Mutating a minibinder against holo-[acyl-carrier-protein] synthase

The target is holo-[acyl-carrier-protein] synthase.

Target sequence: MIAGIGIDVAEIDRIKRAVEKTPSFINKVLTKGEQAQLATLKNQRYYEYIAGRFSLKEAYSKALGTGIGRHVSFLDVEIIDNELGQPVVVSHPFDGPAHASVSHTGQLVFTEVILEKGE

Starting binder sequence: EKMIEIVVSFDGGRARTTVPEKDLIPALREALDFLGELIPDEEEFEKIVEHNIKFLEKVLEKR

All structures and changes in binding described here come from computation, not from measurement.

What does F55H do to the starting binder? The mutation is predicted to be harmless. F55, in the binder's second helix, lies against target H99, A100, S101, E112 and I114. Histidine keeps these contacts and adds hydrogen bonds to the target's A100 backbone and E112. The new bonds may only repay the cost of taking a polar ring out of water. The starting design remains the current lead.

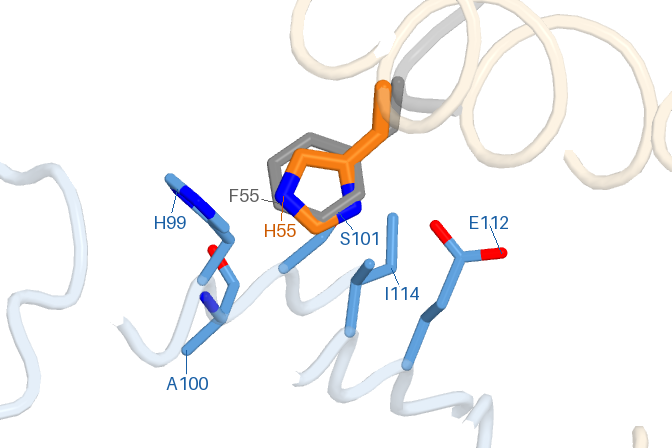
F55H beside target H99, A100, S101, E112 and I114, with the old side chain in gray, the new in orange and target residues in blue. Here and below, any dashes link polar atoms that lie close in one sampled model; the discussion ignores those that don't recur across predictions.

How does the binder respond to E44A, in the same helix? Predicted affinity holds steady, and the mutation is not kept. Glutamate hydrogen-bonds to target T105, whereas alanine simply rests against it, so that bond appears dispensable.

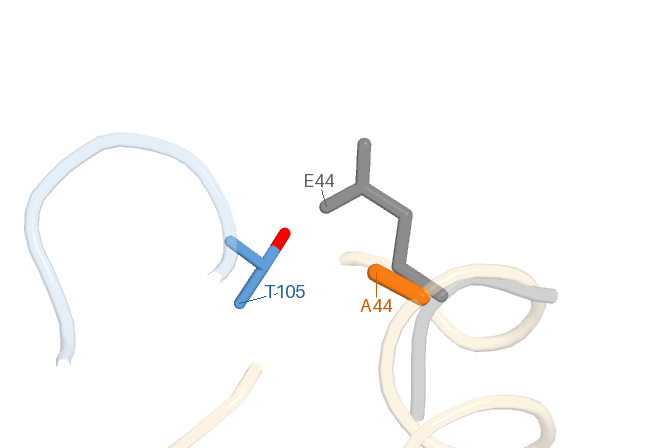
E44A next to target T105.

What happens with V7I+L38P+H51E+R63Q? Predicted affinity falls. Binder position 7 keeps its contacts, E51 hydrogen-bonds to target S103 where histidine bonded to S101, and Q63 gains a bond to target E116. Proline at 38 gives up leucine's contact with target V9 and could also strain the first helix, though no single mutation can be blamed.

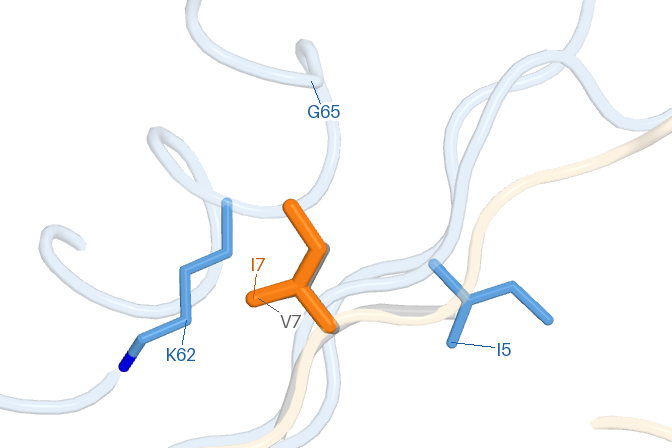
V7I with target I5, K62 and G65.

And K2L+I4V+E5R+L56V? This mutant is predicted to be harmful. R5, on the binder's first strand, reaches target G65 and the backbone of A63, while the other mutated positions keep their packing partners. However, binder I6 loses target I5, and binder S9 loses its bond to target D8. The smaller valines may also fill their hydrophobic sites less well.

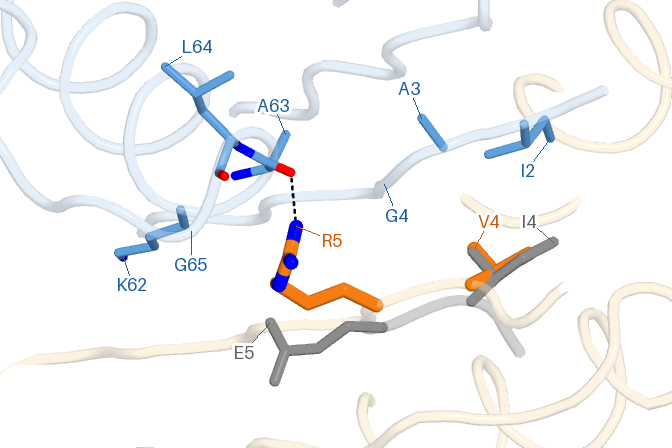
E5R and I4V near target I2, G4, A63 and G65.

What about L56E alone? Predicted affinity falls sharply. L56, in the second helix, sits on the hydrophobic target residues I5 and I114. Glutamate abandons both and lies close to target E112, another negative charge. Binder I6, L24 and L28 lose hydrophobic contacts too. Lost packing and charge repulsion probably act together.

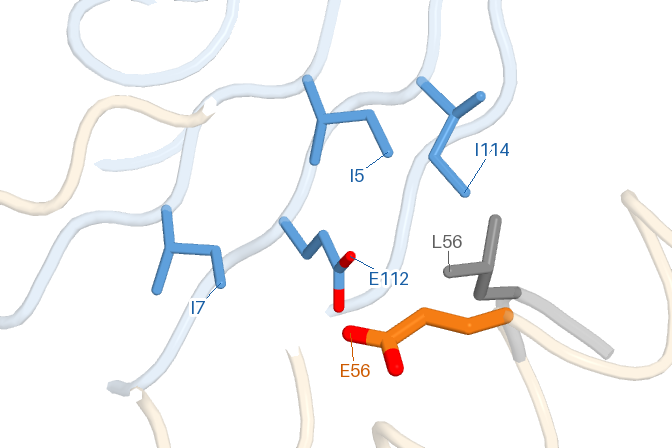
L56E among target I5, I7, E112 and I114.

How does F55T fare? It is predicted to be harmless, and the current lead is unchanged. The short threonine still touches target S101 and E112 but no longer reaches H99, A100 or I114, while binder V59 picks up target I2. In this setting, the aromatic ring seems to matter less than its broad footprint suggests.

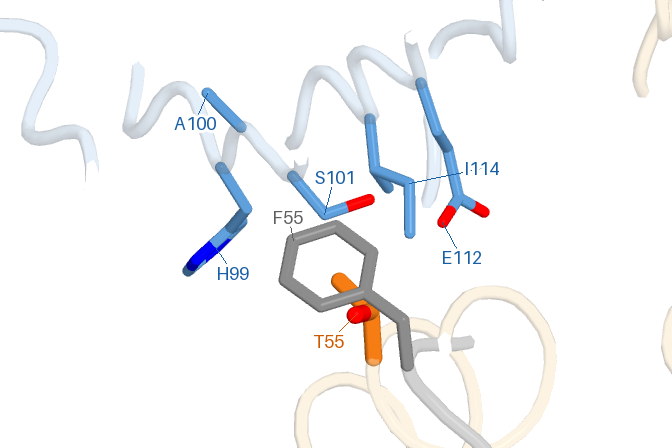
F55T with target H99, A100, S101, E112 and I114.

What comes of two loop mutations, K2L+E21D? Together they lower predicted affinity. Leucine stays on target M1 and removes a positive charge near target K117, and binder residue 21 only grazes target I2 either way. Elsewhere, binder D11 meets target R14 and binder L24 loses target I5. That loss may matter, but the contacts at the mutated sites do not explain the decline.

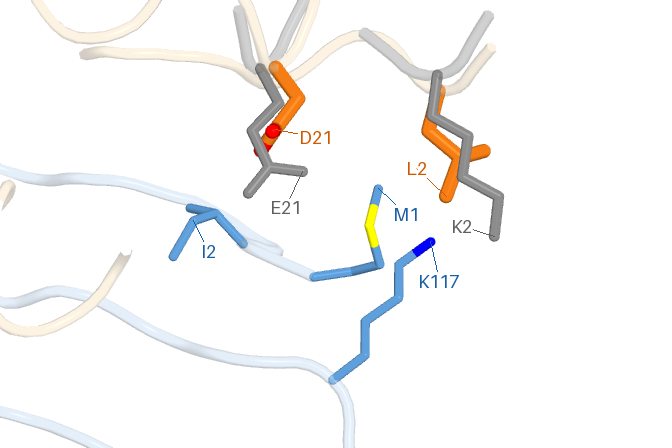
K2L and E21D near target M1, I2 and K117.

What do the two tyrosines of H51Y+F55Y do in the second helix? They are predicted to be harmful. Y51 keeps histidine's contacts with target S101 and S103. Y55 adds a hydrogen bond to the backbone of target A100, but both it and binder N52 lose touch with target E112. Two larger rings may sit less comfortably against the target's sheet.

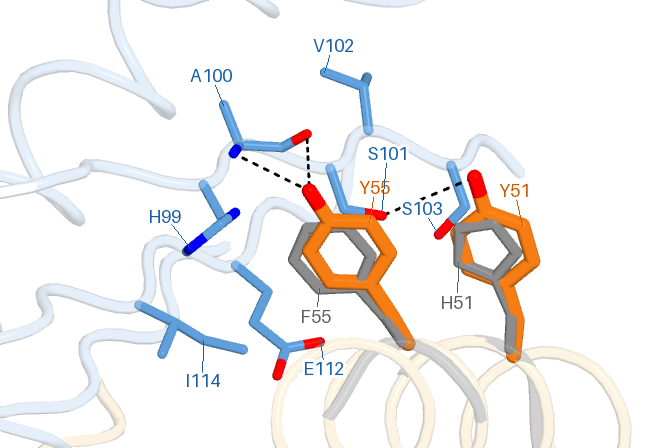
H51Y and F55Y over target H99, A100, S101, S103 and E112.

Where does S9A+E44R leave the binder? Predicted affinity is about the same, and neither mutation is kept. Binder S9, on the first strand, pairs with the backbone of target I7 and V9 and hydrogen-bonds to target D8 and K62; alanine scarcely meets any of them. R44 rests on target T105 without the former hydrogen bond. New packing by binder E42 on target T105 and binder F45 on target F110 may offset the losses.

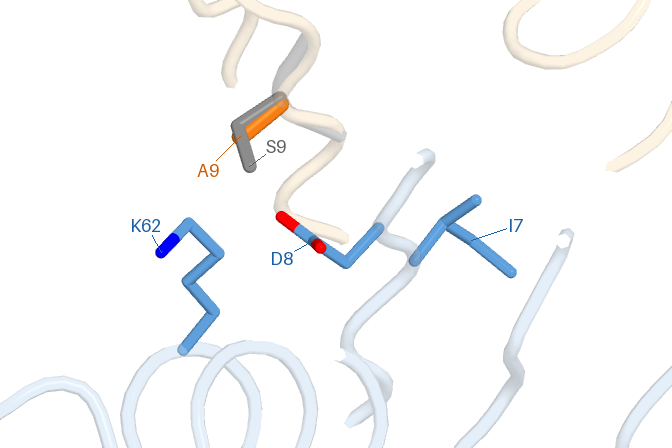
S9A beside target I7, D8 and K62.

What is the effect of L32M, in the first helix? It is predicted to be helpful, and this mutant becomes the current lead. Leucine touches target I7, whereas methionine has no lasting contact with the target, so the contacts do not explain the gain. The flexible side chain might settle better within the binder itself.

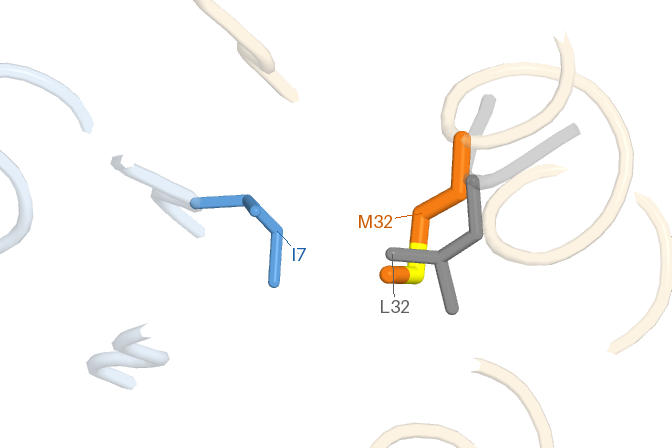
L32M near target I7.

With M32 in place, what does N52R do? The mutation is predicted to be harmless but brings no gain, so it is set aside. Asparagine, in the second helix, merely touches target E112. Arginine forms a salt bridge with it and hydrogen-bonds to target S101 and S103. The cost of desolvating and immobilizing a long charged side chain may cancel these additions.

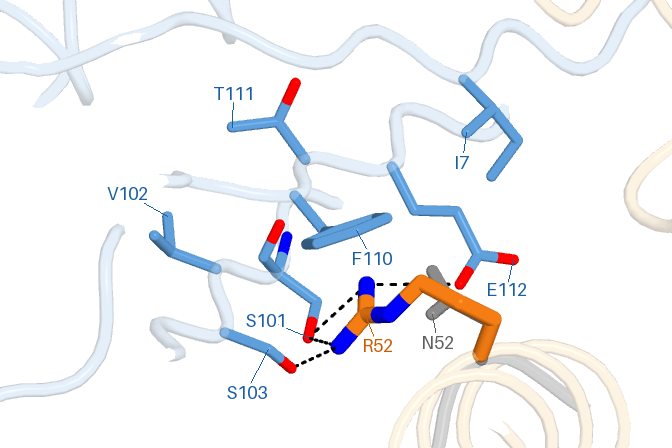
N52R with target S101, S103, E112 and their neighbors.

What about V7I by itself? Predicted affinity hardly moves, and the current lead stands. Either residue pairs with the backbone of target I5 and I7 and leans on target K62. Both are branched side chains that suit a strand, and the extra carbon finds no new partner.

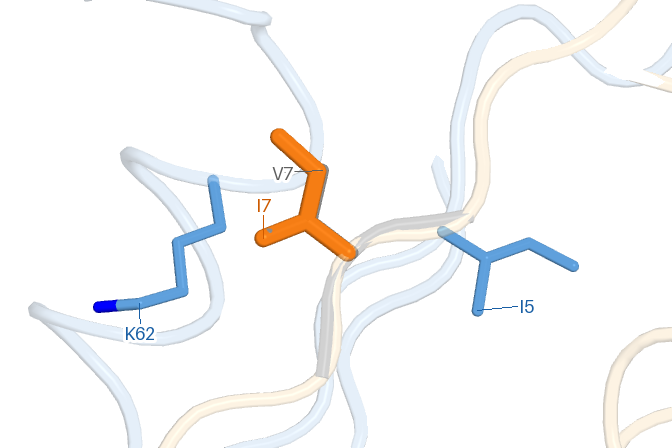
V7I beside target I5 and K62.

How does S9Y+R14Q turn out? The pair is predicted to be harmful. Y9 maintains the strand pairing, even extending it to target V9, but loses serine's hydrogen bond to target K62. Binder position 14, on the second strand, goes from brushing that lysine to no stable contact. Tyrosine may be too bulky here, or the binder's arginine may have a structural role.

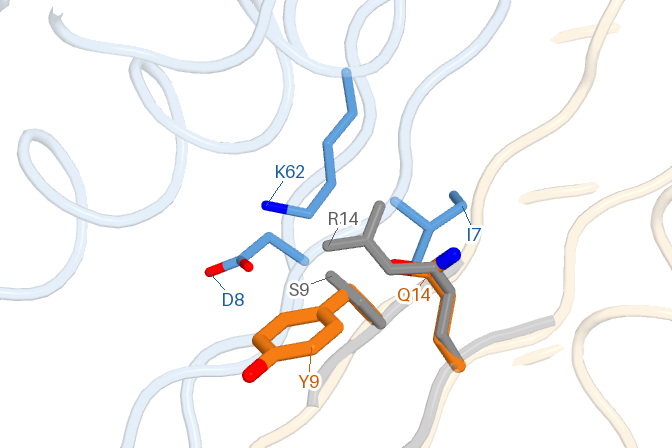
Binder mutations S9Y and R14Q near target I7, D8 and K62.

What follows from E21F+F55T? Predicted affinity falls steeply. F21, in a loop, only skims target I2, so its ring finds little to cover. T55 retains only target S101 from phenylalanine's footprint, and binder L24 loses target I5. Since F55T alone is tolerated in the starting design, the damage may come from E21F or from the combination, which now includes M32.

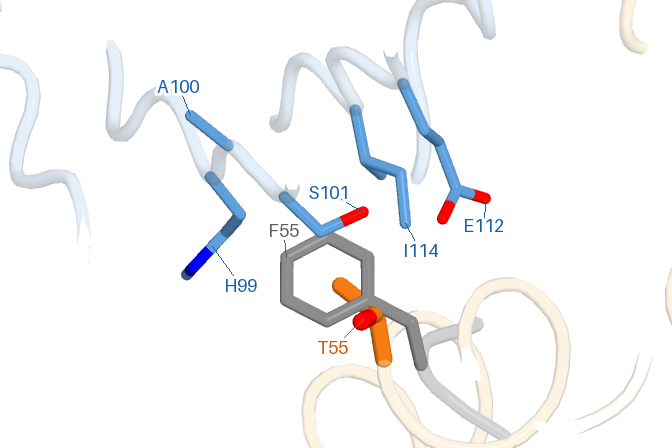
F55T against target H99, A100, S101, E112 and I114.

What does I6Q+I39V+E44Y+F55L bring? It is predicted to be harmful, although most contacts survive. Q6 still meets target I5, V39 still meets target T105 and F110, and Y44 adds a bond to the backbone of target H104. L55 lets go of target S101, and binder H51 loses its bond to the same serine. A polar glutamine against isoleucine, plus smaller side chains at 39 and 55, may make for poorer packing.

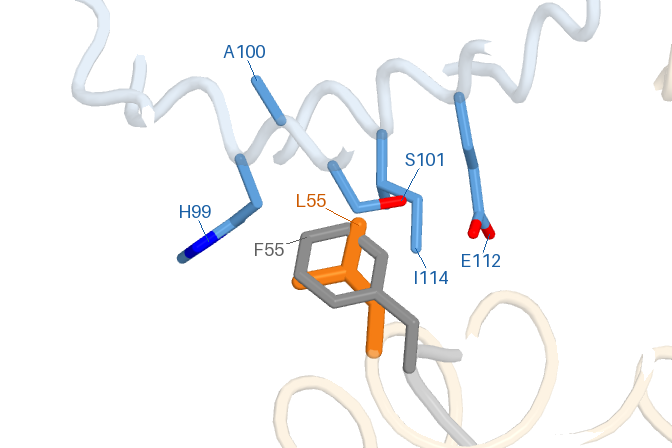
F55L with target H99, A100, S101, E112 and I114.

How does E5M+V7I+N52R+R63Q compare with the current lead? Predicted affinity rises, and all four mutations are carried forward alongside L32M. Binder M5 and I7 preserve the strand pairing. R52 forms a salt bridge with target E112, hydrogen-bonds to target S101 and lies against target I7. At the binder's end, Q63 replaces a salt bridge to target E116 with a hydrogen bond. V7I and N52R are each neutral alone, so the gain may come from the other two mutations or from the combination.

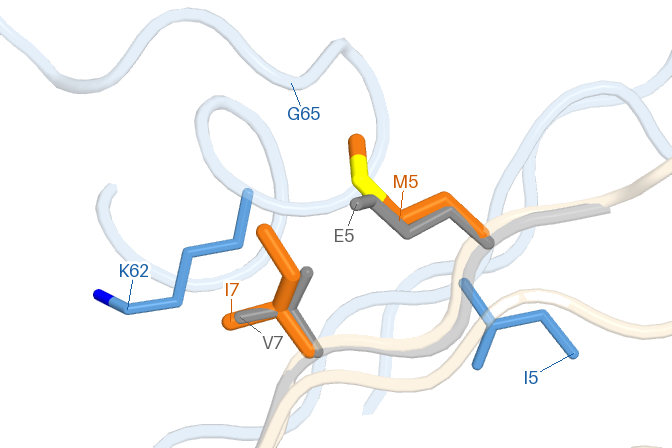
E5M and V7I near target I5, K62 and G65.

What happens when S9N+F55Y+V59L+L60M is added? This mutant is predicted to be very harmful. N9 loses all of serine's contacts, including the backbone pairing with target I7 and V9. In the second helix, Y55 bonds to target H99 but leaves A100, S101 and E112, L59 trades target E116 for I2, and M60 hardly reaches that isoleucine. Disturbing both the strand and the helix may account for the size of the drop.

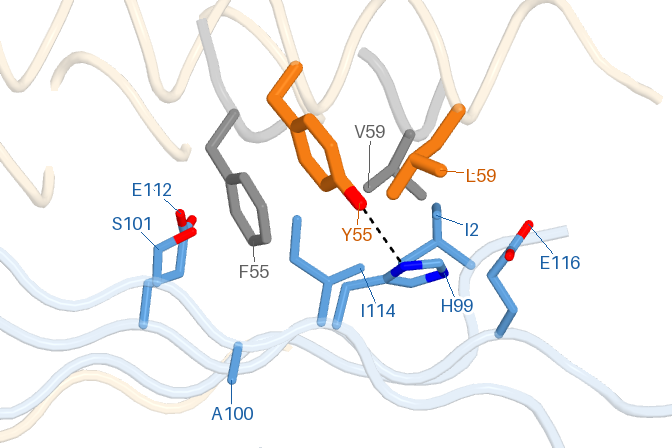
F55Y and V59L among target I2, H99, E112, I114 and E116.

And I4V+F45V? The pair is predicted to be helpful and joins the current lead. V4, on the first strand, keeps target I2 and adds G4, while position 45, in the second helix, has no persistent target contact before or after. Binder F10 gains target L108 and binder E21 bonds to the backbone of target I2, but binder L35, I39 and E44 lose contacts. The binder may be seated a little differently, and neither mutation can take sole credit.

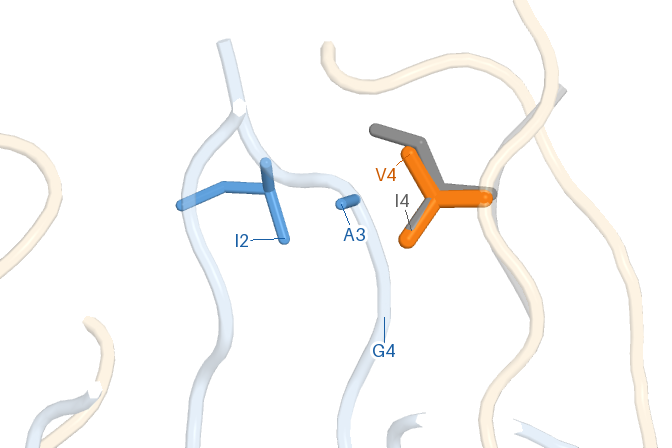
I4V beside target I2, A3 and G4.

What does I48G+F55H do to the second helix? Predicted affinity falls a long way. I48 packs against target F110, which glycine can hardly reach. H55 keeps phenylalanine's partners and adds a bond to target E112. Because F55H alone is tolerated in the starting design, I48G is the likelier cause: glycine removes a hydrophobic side chain and tends to destabilize helices.

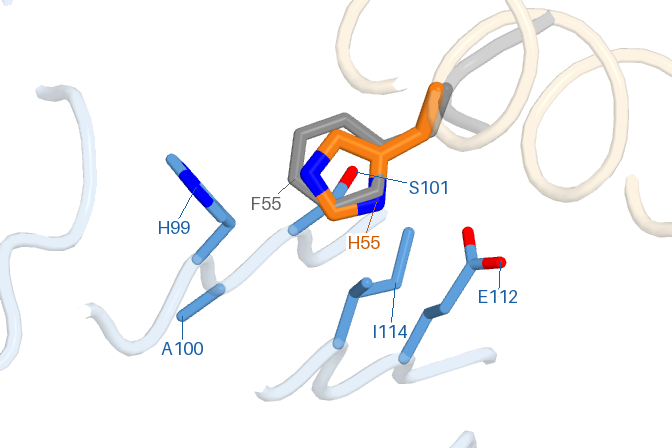
F55H over target H99, A100, S101, E112 and I114.

The best design overall carries I4V+E5M+V7I+L32M+F45V+N52R+R63Q and is predicted to bind far better than the starting binder.

Final binder sequence: EKMVMIIVSFDGGRARTTVPEKDLIPALREAMDFLGELIPDEEEVEKIVEHRIKFLEKVLEKQ

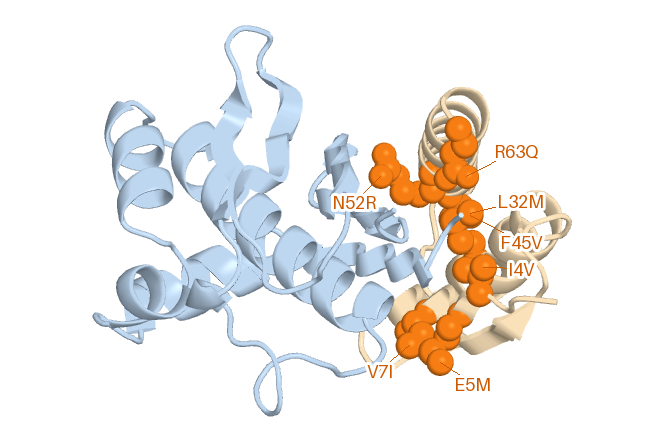
The final complex, with the target in pale blue, the binder in pale orange and side chains that differ from the start as orange spheres.

The predictions favor a binder that pairs a strand with the target's sheet and covers the neighboring hydrophobic surface with helices. Binder positions 5, 7 and 9 supply the backbone pairing with target I5, I7 and V9. Valine or isoleucine suits position 7, and a small residue suits position 9, where serine also reaches target D8 and K62. Nonpolar side chains at binder positions 4, 6, 8, 24, 28, 56, 59 and 60 cover target I2, I5, I7 and I114, while binder I48 covers target F110.

Polar side chains fit where the target offers partners: binder H51 at target S101 or S103, and binder R52 at target E112, although extra hydrogen bonds alone do not raise predicted affinity. Phenylalanine is a sound choice at binder position 55, since histidine and threonine are tolerated singly but every combination that changes it fares worse. Positions with little target contact also deserve attention, as methionine at 32 shows. The predictions argue most directly against an acidic residue at binder position 56 and, on the less certain evidence of combined mutations, against glycine at 48, proline at 38 and larger side chains at 9.